Student: How can a binder grip a surface that mixes acidic side chains, small hydrophobic patches and exposed loop backbone? That is the problem at this site on aspartate 1-decarboxylase.

The target sequence is: MQRIMLRAKLHRVTVTEADLHYEGSCGIDEDLLDAAGMREFERIELYNVTNGERFDTYIIKAARGSGAISLNGAAARRAQVGDLLIICTYGPMSEEQSAAHKPQVVLVDDANRVKEIRKFPA

The starting nanobody is: ELQLVESGGGLVQAGGSLTVSCAASGRTFDIHAMGWSRQAPGKERELVAVIFRAGVIRYADTVKGRFTISRDNAKNTLYLQMNSLKPEDTAMYYCAAITRGHFEINYWGQGTQVTVSG

Structure prediction before any mutation:
Amino acid sequence: MQRIMLRAKLHRVTVTEADLHYEGSCGIDEDLLDAAGMREFERIELYNVTNGERFDTYIIKAARGSGAISLNGAAARRAQVGDLLIICTYGPMSEEQSAAHKPQVVLVDDANRVKEIRKFPA
Amino acid sequence: ELQLVESGGGLVQAGGSLTVSCAASGRTFDIHAMGWSRQAPGKERELVAVIFRAGVIRYADTVKGRFTISRDNAKNTLYLQMNSLKPEDTAMYYCAAITRGHFEINYWGQGTQVTVSG
């Protein structure tokens, strides 16, 4: 039996850009992707702490070191610049894997710089 | 077409200060982020400071607390004020921009040289 488990989380990142008129989904600074073990085109769930919206999209790599969290296209309707998001990935795990699993949580400062990487809980 | 022109580089003694600037012209309303990268001899480019359209700012660890990025929207000019300069800050400093619809830096200036002696 496979369980869908939280794999990784970017905790309270700040939206740096929202543009309804362009293709794409969520641009995320490559430093954050590396810290969270996330990959370009991976499905993500986004929880807007500021306004309560919850939505999903996929990752596009953004400039390393920029601090970028960009929402483009339909996702731009769910947030505005300055909002705080929790960004999560989920994936299937066997019963054995899930029993020992500790999700990776990335904590950031107010400029979306990696502050700490924790194994859940934070 | 967006054009970025840097100026203000020069020679300065360690511990000193210098401000470099970047004049942006053309389609400036399309800019989502601007920043400063630097490249020292034999090293890769390093993005040292970024300012987003909404005012969110990020600095690299190596310059945090010493460098200040700012933007004058009336003049379409980006600044980097560099204080407490060290010899390791010696580099060519490039203005950079990310325009609407892009996730990576897609415009660069020609660069201005900053040399810190001492």
């Amino acid at each position: 039996m496979q369980r869908i488990m939280l794999r990784a989380k970017l905790h309270r990142v700040t939206v740096t850009e929202a543009d309804l008129h362009y293709e794409g989904s969520c641009g995320i600074d490559e430093d954050l992707l590396d810290a969270a073990g996330m990959r370009e085109f991976e499905r993500i769930e986004l929880y807007n702490v500021t306004n309560g919206e919850r939505f999903d999209t996929y990752i596009i790599k953004a400039a390393r070191g920029s601090g970028a969290i960009s929402l483009n296209g339909a996702a731009a309707r769910r947030a505005q610049v300055g909002d705080l998001l929790i960004i999560c990935t989920y994936g299937p795990m066997s019963e054995e894997q899930s029993a020992a699993h500790k999700p990776q949580v990335v904590l950031v400062d107010d400029a979306n710089r990696v502050k700490e990487i924790r194994k859940f809980p934070a | 077409e967006l054009q970025l022109v840097e100026s203000g580089g020069g020679l300065v003694q360690a511990g000193g200060s210098l401000t470099v600037s970047c004049a942006a012209s053309g389609r400036t309303f399309d800019i989502h982020a601007m920043g400063w990268s630097r490249q020292a001899p034999g090293k890769e480019r390093e993005l040292v400071a970024v300012i987003f359209r909404a005012g969110v700012i990020r600095y690299a660890d190596t310059v945090k607390g010493r460098f200040t990025i700012s933007r004058d929207n009336a003049k379409n000019t980006l600044y980097l004020q560099m204080n407490s300069l060290k010899p390791e800050d010696t580099a060519m400093y490039y203005c950079a921009a990310i325009t609407r619809g892009h996730f990576e830096i897609n415009y660069w200036g020609q660069g201005t040289q900053v040399t810190v002696s001492g």

Tutor: It has to match charge and shape together. Every structure and binding effect here is computed rather than measured. Numbering runs sequentially along each chain, not by an antibody scheme, and all mutations are in the binder.

Student: What does the first trial, H32R in CDR1, do?

Tutor: The modelled interaction gets much stronger, making this the running best. His32 has no steady contact, whereas the longer, positive arginine packs against target Glu17, forms a salt bridge with it, and hydrogen-bonds to target Ser70 and Asn72.

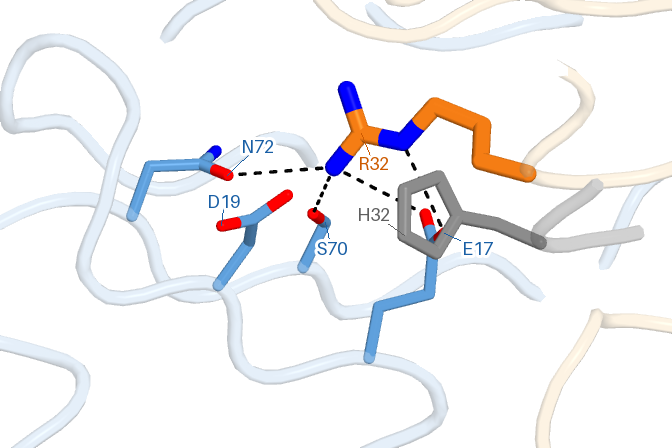
H32R, with the old side chain gray, the new one orange, and target Glu17, Asp19, Ser70 and Asn72 blue. Only one of the repeated predictions is pictured each time, with dashes for its possible hydrogen bonds; some don't hold up in repeat predictions, and the text doesn't count them.

Student: And R32V at the same position?

Tutor: It is predicted to be neutral, so Arg32 stays. Valine still lies against target Glu17 but loses the polar bonds. Binder Arg53 takes over the salt bridge, which may compensate.

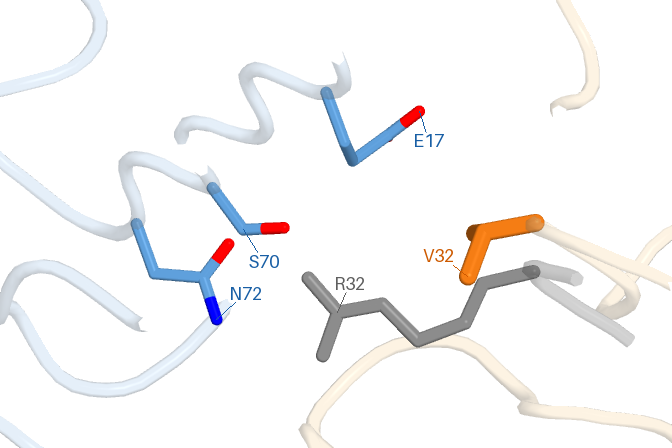
R32V with target Glu17, Ser70 and Asn72.

Student: What about R53S in CDR2 with H102S and F103Q in CDR3?

Tutor: That scores far below the running best. The serines replace residues without steady contacts. Phe103, however, nestles among target Gly27, Ile60, Ala62, Ser70 and Asn72. Glutamine keeps part of that packing and hydrogen-bonds to Ser70. Losing the ring may be costly, but this trial doesn't isolate it.

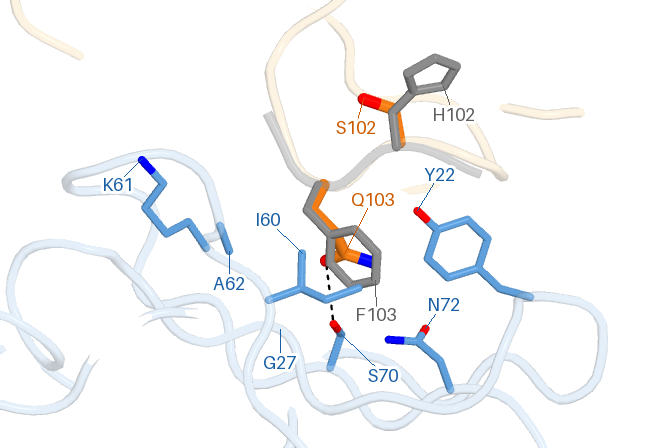
F103Q and H102S with target Tyr22, Ile60, Ala62 and Ser70.

Student: How does Y59W in CDR2 fare?

Tutor: It is expected to hurt. Either ring only grazes target Arg113. Elsewhere, binder Arg32 loses its hydrogen bond to target Asn72, and binder Arg100 its salt bridge to target Asp19, so the cost may be indirect.

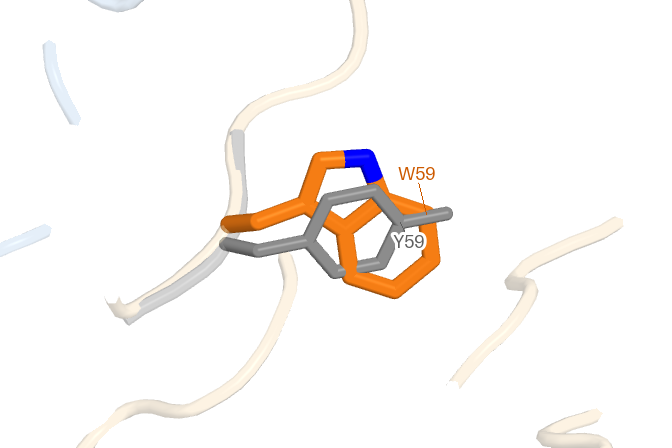
Y59W, with no target residue close enough to draw.

Student: And I105L in CDR3?

Tutor: The predicted effect is negative. Both isomers just brush target Ala63, which explains little, although binder Arg100 again loses its bridge to target Asp19.

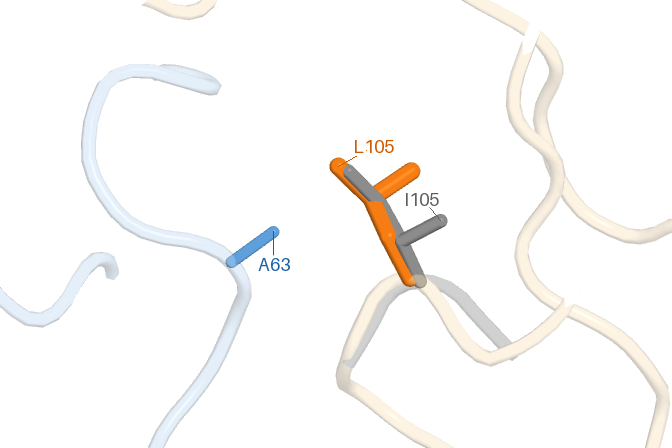
I105L with target Ala63.

Student: Suppose Y59S comes with I98L and R100S in CDR3?

Tutor: The modelled interaction gets weaker. Ser59 gains a backbone hydrogen bond to target Arg113, and position 98 remains at the fringe of target Ala63. Ser100 still meets target Tyr22 but has no charge to pair with Asp19. No single mutation can be blamed.

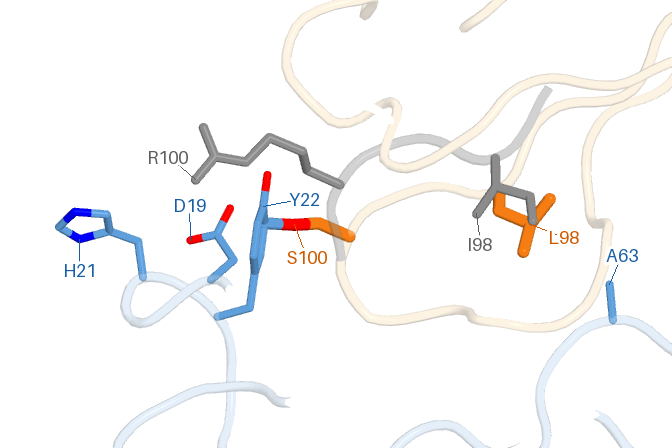
R100S and I98L with target Asp19, Tyr22 and Ala63.

Student: What of T99S, R100Y and F103Q, all in CDR3?

Tutor: Together they are predicted to be strongly deleterious. Position 99 makes no steady contact either way. Tyr100 rests on target Tyr22 without the Asp19 salt bridge, and Gln103 packs less widely than phenylalanine. F103Q now appears in two large losses, which is suggestive but not proof.

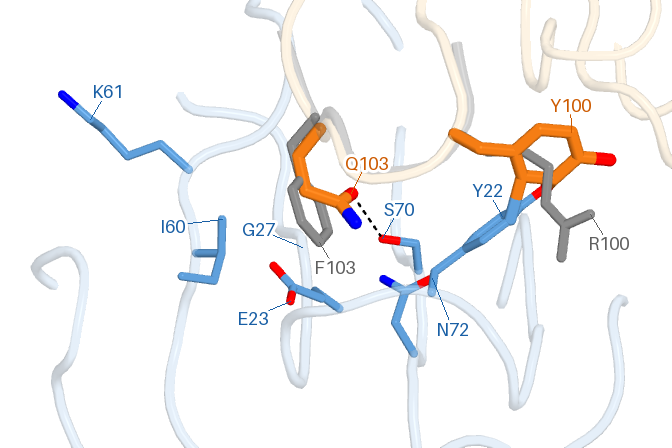
F103Q and R100Y with target Tyr22, Ile60 and Ser70.

Student: What does R58W in CDR2 do?

Tutor: It scores far below the running best. Arg58 lies against target Ser66 and Ala111 and hydrogen-bonds to the Ala111 backbone. The tryptophan variant cannot be placed reliably, so its contacts are unknown. Perhaps a rigid, bulky ring fits poorly where a flexible arginine does well.

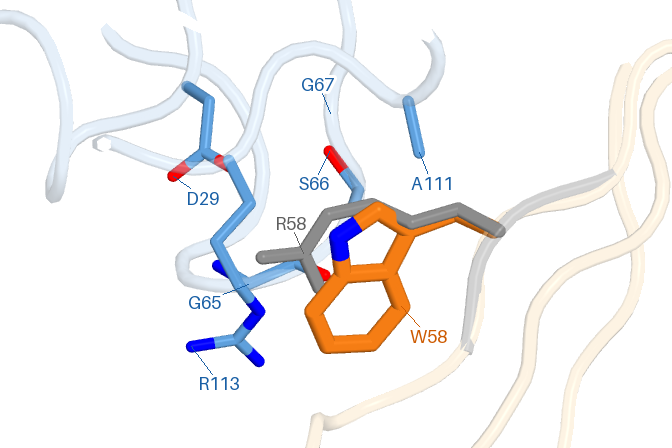
R58W laid onto the earlier design's pose, with target Ser66, Ala111 and Arg113.

Student: And Y59F, R100G and G101L together?

Tutor: The predicted effect is positive, and all three join the running best. Leu101 presses against target Tyr22 and Glu23, where glycine hardly reached Tyr22, and Phe59 makes a backbone hydrogen bond to target Arg113. Gly100 gives up the bridge to target Asp19, but binder Arg53 picks it up. Binder Phe103 also shifts from target Gly27 and Ile60 to Glu17 and Ala68. The credit belongs to the set.

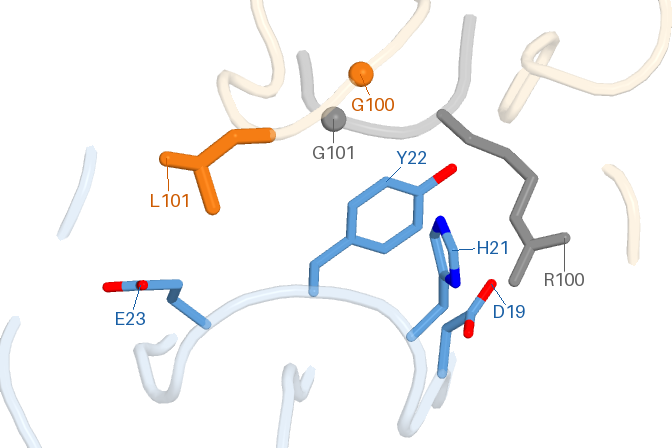
G101L and R100G with target Asp19, Tyr22 and Glu23.

Student: What happens with E104Q in CDR3?

Tutor: It is expected to help, and is carried forward. Glu104 sits near the like-charged target Glu40. Glutamine, similar in size but uncharged, hydrogen-bonds to target Glu30, so it probably trades repulsion for a favorable contact.

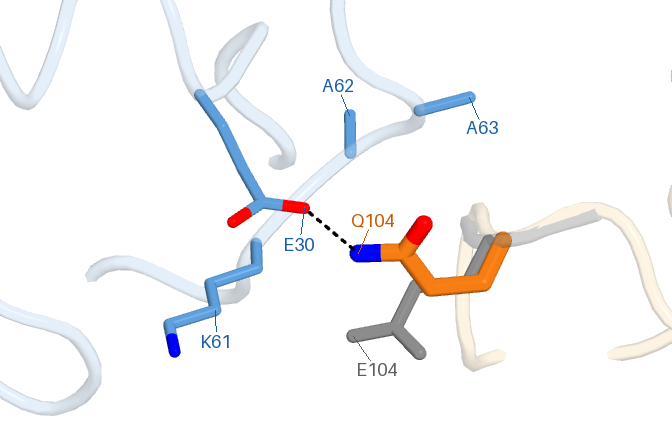
E104Q with target Glu30, Lys61, Ala62 and Ala63.

Student: How about F52H in CDR2?

Tutor: It scores below the new running best. Histidine keeps the packing against target Thr16 and Ala68 and adds a hydrogen bond to the Ser66 backbone. However, binder Arg58 shifts and Phe103 loses some packing, which may outweigh the new bond.

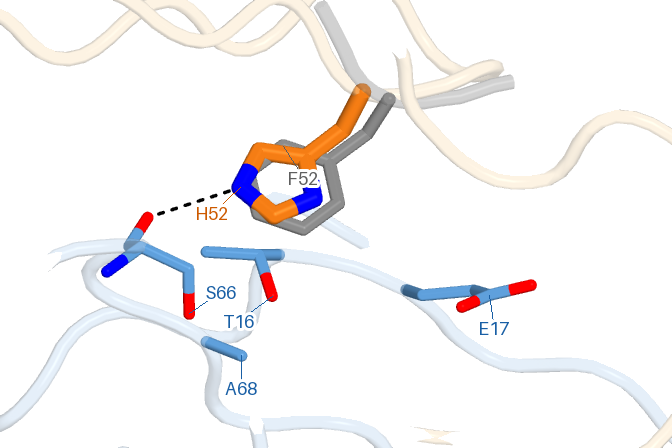
F52H with target Thr16, Ser66 and Ala68.

Student: And V50N and R58Y in CDR2, with I105Y?

Tutor: The modelled interaction gets much weaker. Asn50 hardly reaches target Ser66, which valine sits against. Tyr58 contacts target Gly65, Ser66 and Arg113 but lacks the hydrogen bond to Ala111, while Tyr105 leans on target Ala63. The CDR2 losses are plausible causes, though neither is isolated.

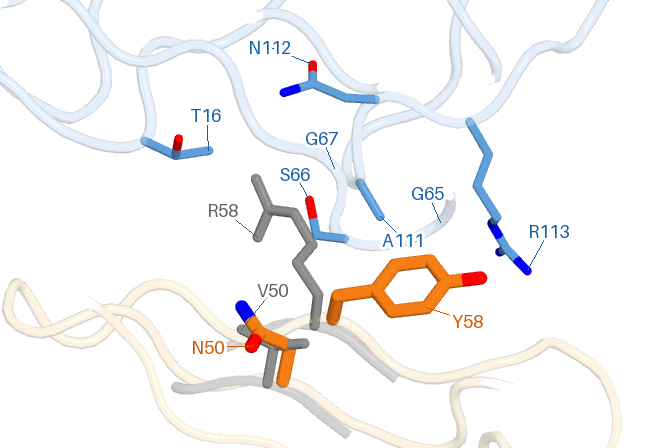
R58Y and V50N with target Gly65, Ser66, Ala111 and Arg113.

Student: What do R32K, F52Q and L101Y give?

Tutor: The predicted effect is strongly negative. Lys32 forms salt bridges with target Glu17 and Asp19 but drops the hydrogen bond to Ser70. Gln52 loses target Ala68, and Tyr101 loses target Ile60 and Asn72. An extra salt bridge apparently cannot repay these combined losses.

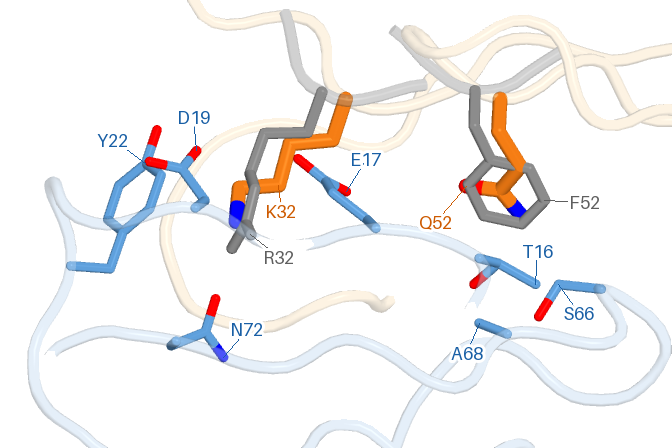
R32K and F52Q with target Thr16, Glu17, Asp19 and Ala68.

Student: And F52P alone?

Tutor: It is expected to hurt badly. Proline contacts target Glu17 instead of Thr16 and Ala68. CDR2 gains backbone hydrogen bonds, but binder Val50 and Ala54 lose their packing against target Ser66 and Val81, suggesting that the loop settles less favorably.

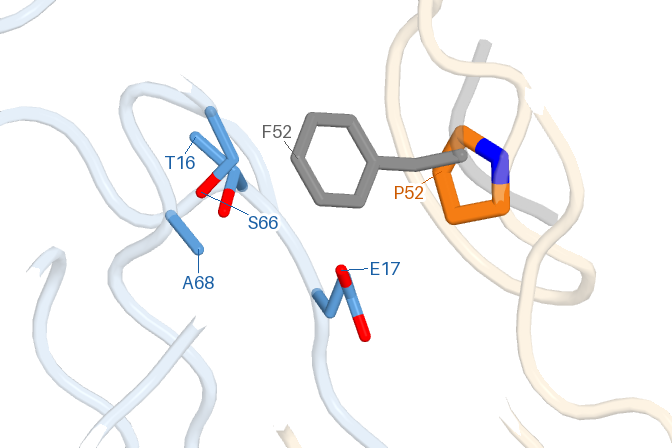
F52P with target Thr16, Glu17, Ser66 and Ala68.

Student: How does L101I compare?

Tutor: It scores about level with the running best, so Leu101 stays. Isoleucine keeps target Tyr22 and Glu23 but not Ile60 and Asn72, which suggests that the latter contacts add little.

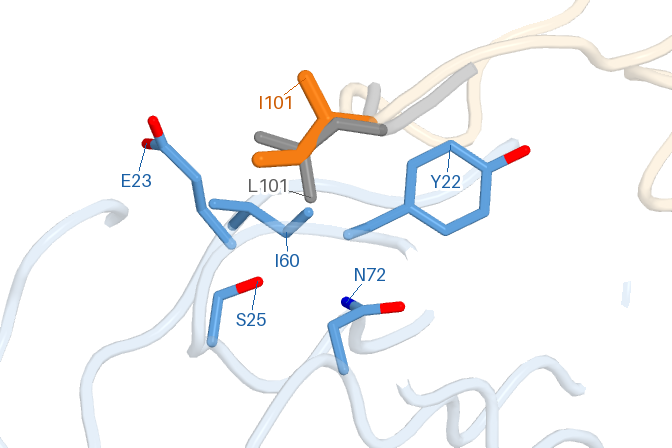
L101I with target Tyr22, Glu23, Ile60 and Asn72.

Student: What about F103E?

Tutor: It is predicted to be highly deleterious. Glutamate keeps the backbone hydrogen bond with target Ala63 and adds bonds to Ser70 and Asn72, while binder Arg32 loses its own to Ser70. The ring's packing against target Glu17 and Ala68 also goes. Placing a negative charge in a partly nonpolar spot near acidic residues is probably expensive.

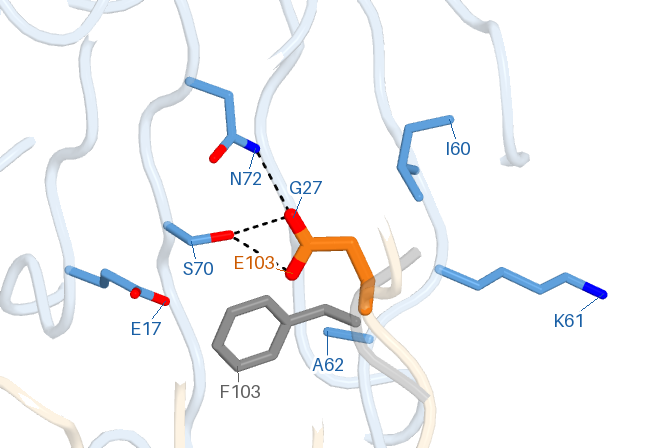
F103E with target Glu17, Ile60, Ala62, Ser70 and Asn72.

Student: And A54Y, R58L and F103W?

Tutor: They score far below the running best, with no trustworthy structure to explain why. Larger side chains replace Ala54, which sits against target Val81, and Phe103, while leucine cannot supply the side-chain hydrogen bond to target Ala111. Any of these could contribute.

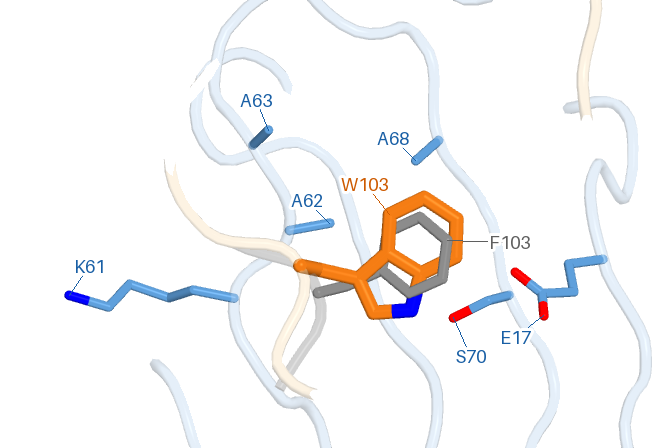
F103W with target Glu17, Ala62, Ala68 and Ser70.

Student: Which design ranks highest overall?

Tutor: The one carrying H32R, Y59F, R100G, G101L and E104Q. Its interface is confidently modelled, and its predicted interaction is far stronger than the starting nanobody's.

Its sequence is: ELQLVESGGGLVQAGGSLTVSCAASGRTFDIRAMGWSRQAPGKERELVAVIFRAGVIRFADTVKGRFTISRDNAKNTLYLQMNSLKPEDTAMYYCAAITGLHFQINYWGQGTQVTVSG

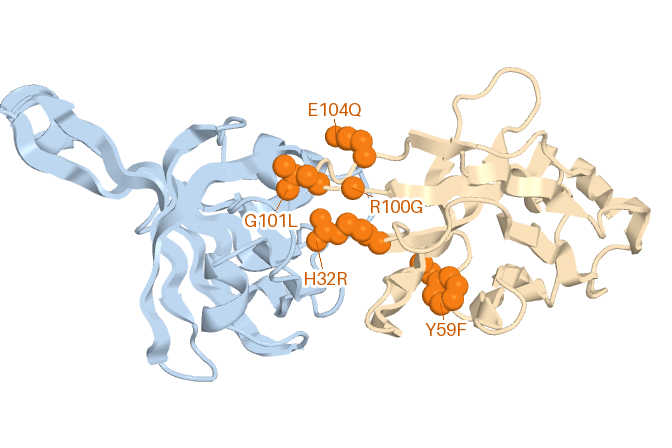
The whole final complex, with the target pale blue, the binder pale orange, and side chains that differ from the start as orange spheres.

Student: So what does this target want from a binder?

Tutor: The predictions favor positive or neutral side chains facing its acids: binder Arg32 at target Glu17, though valine does about as well, binder Arg53 at target Asp19, and binder Gln104 at target Glu30.

For packing, they favor binder Phe52 against target Thr16 and Ala68, binder Phe103 against target Ala62, Ala68 and Ser70, and leucine or isoleucine at binder position 101 against target Tyr22 and Glu23. They also favor keeping binder Arg58, with its hydrogen bond to the target's Ala111 backbone.

They disfavor acids at binder positions 103 and 104, histidine or proline at 52, and bulky aromatics at 58. Here, trading a well-packed phenylalanine for extra hydrogen bonds is predicted to be a poor exchange.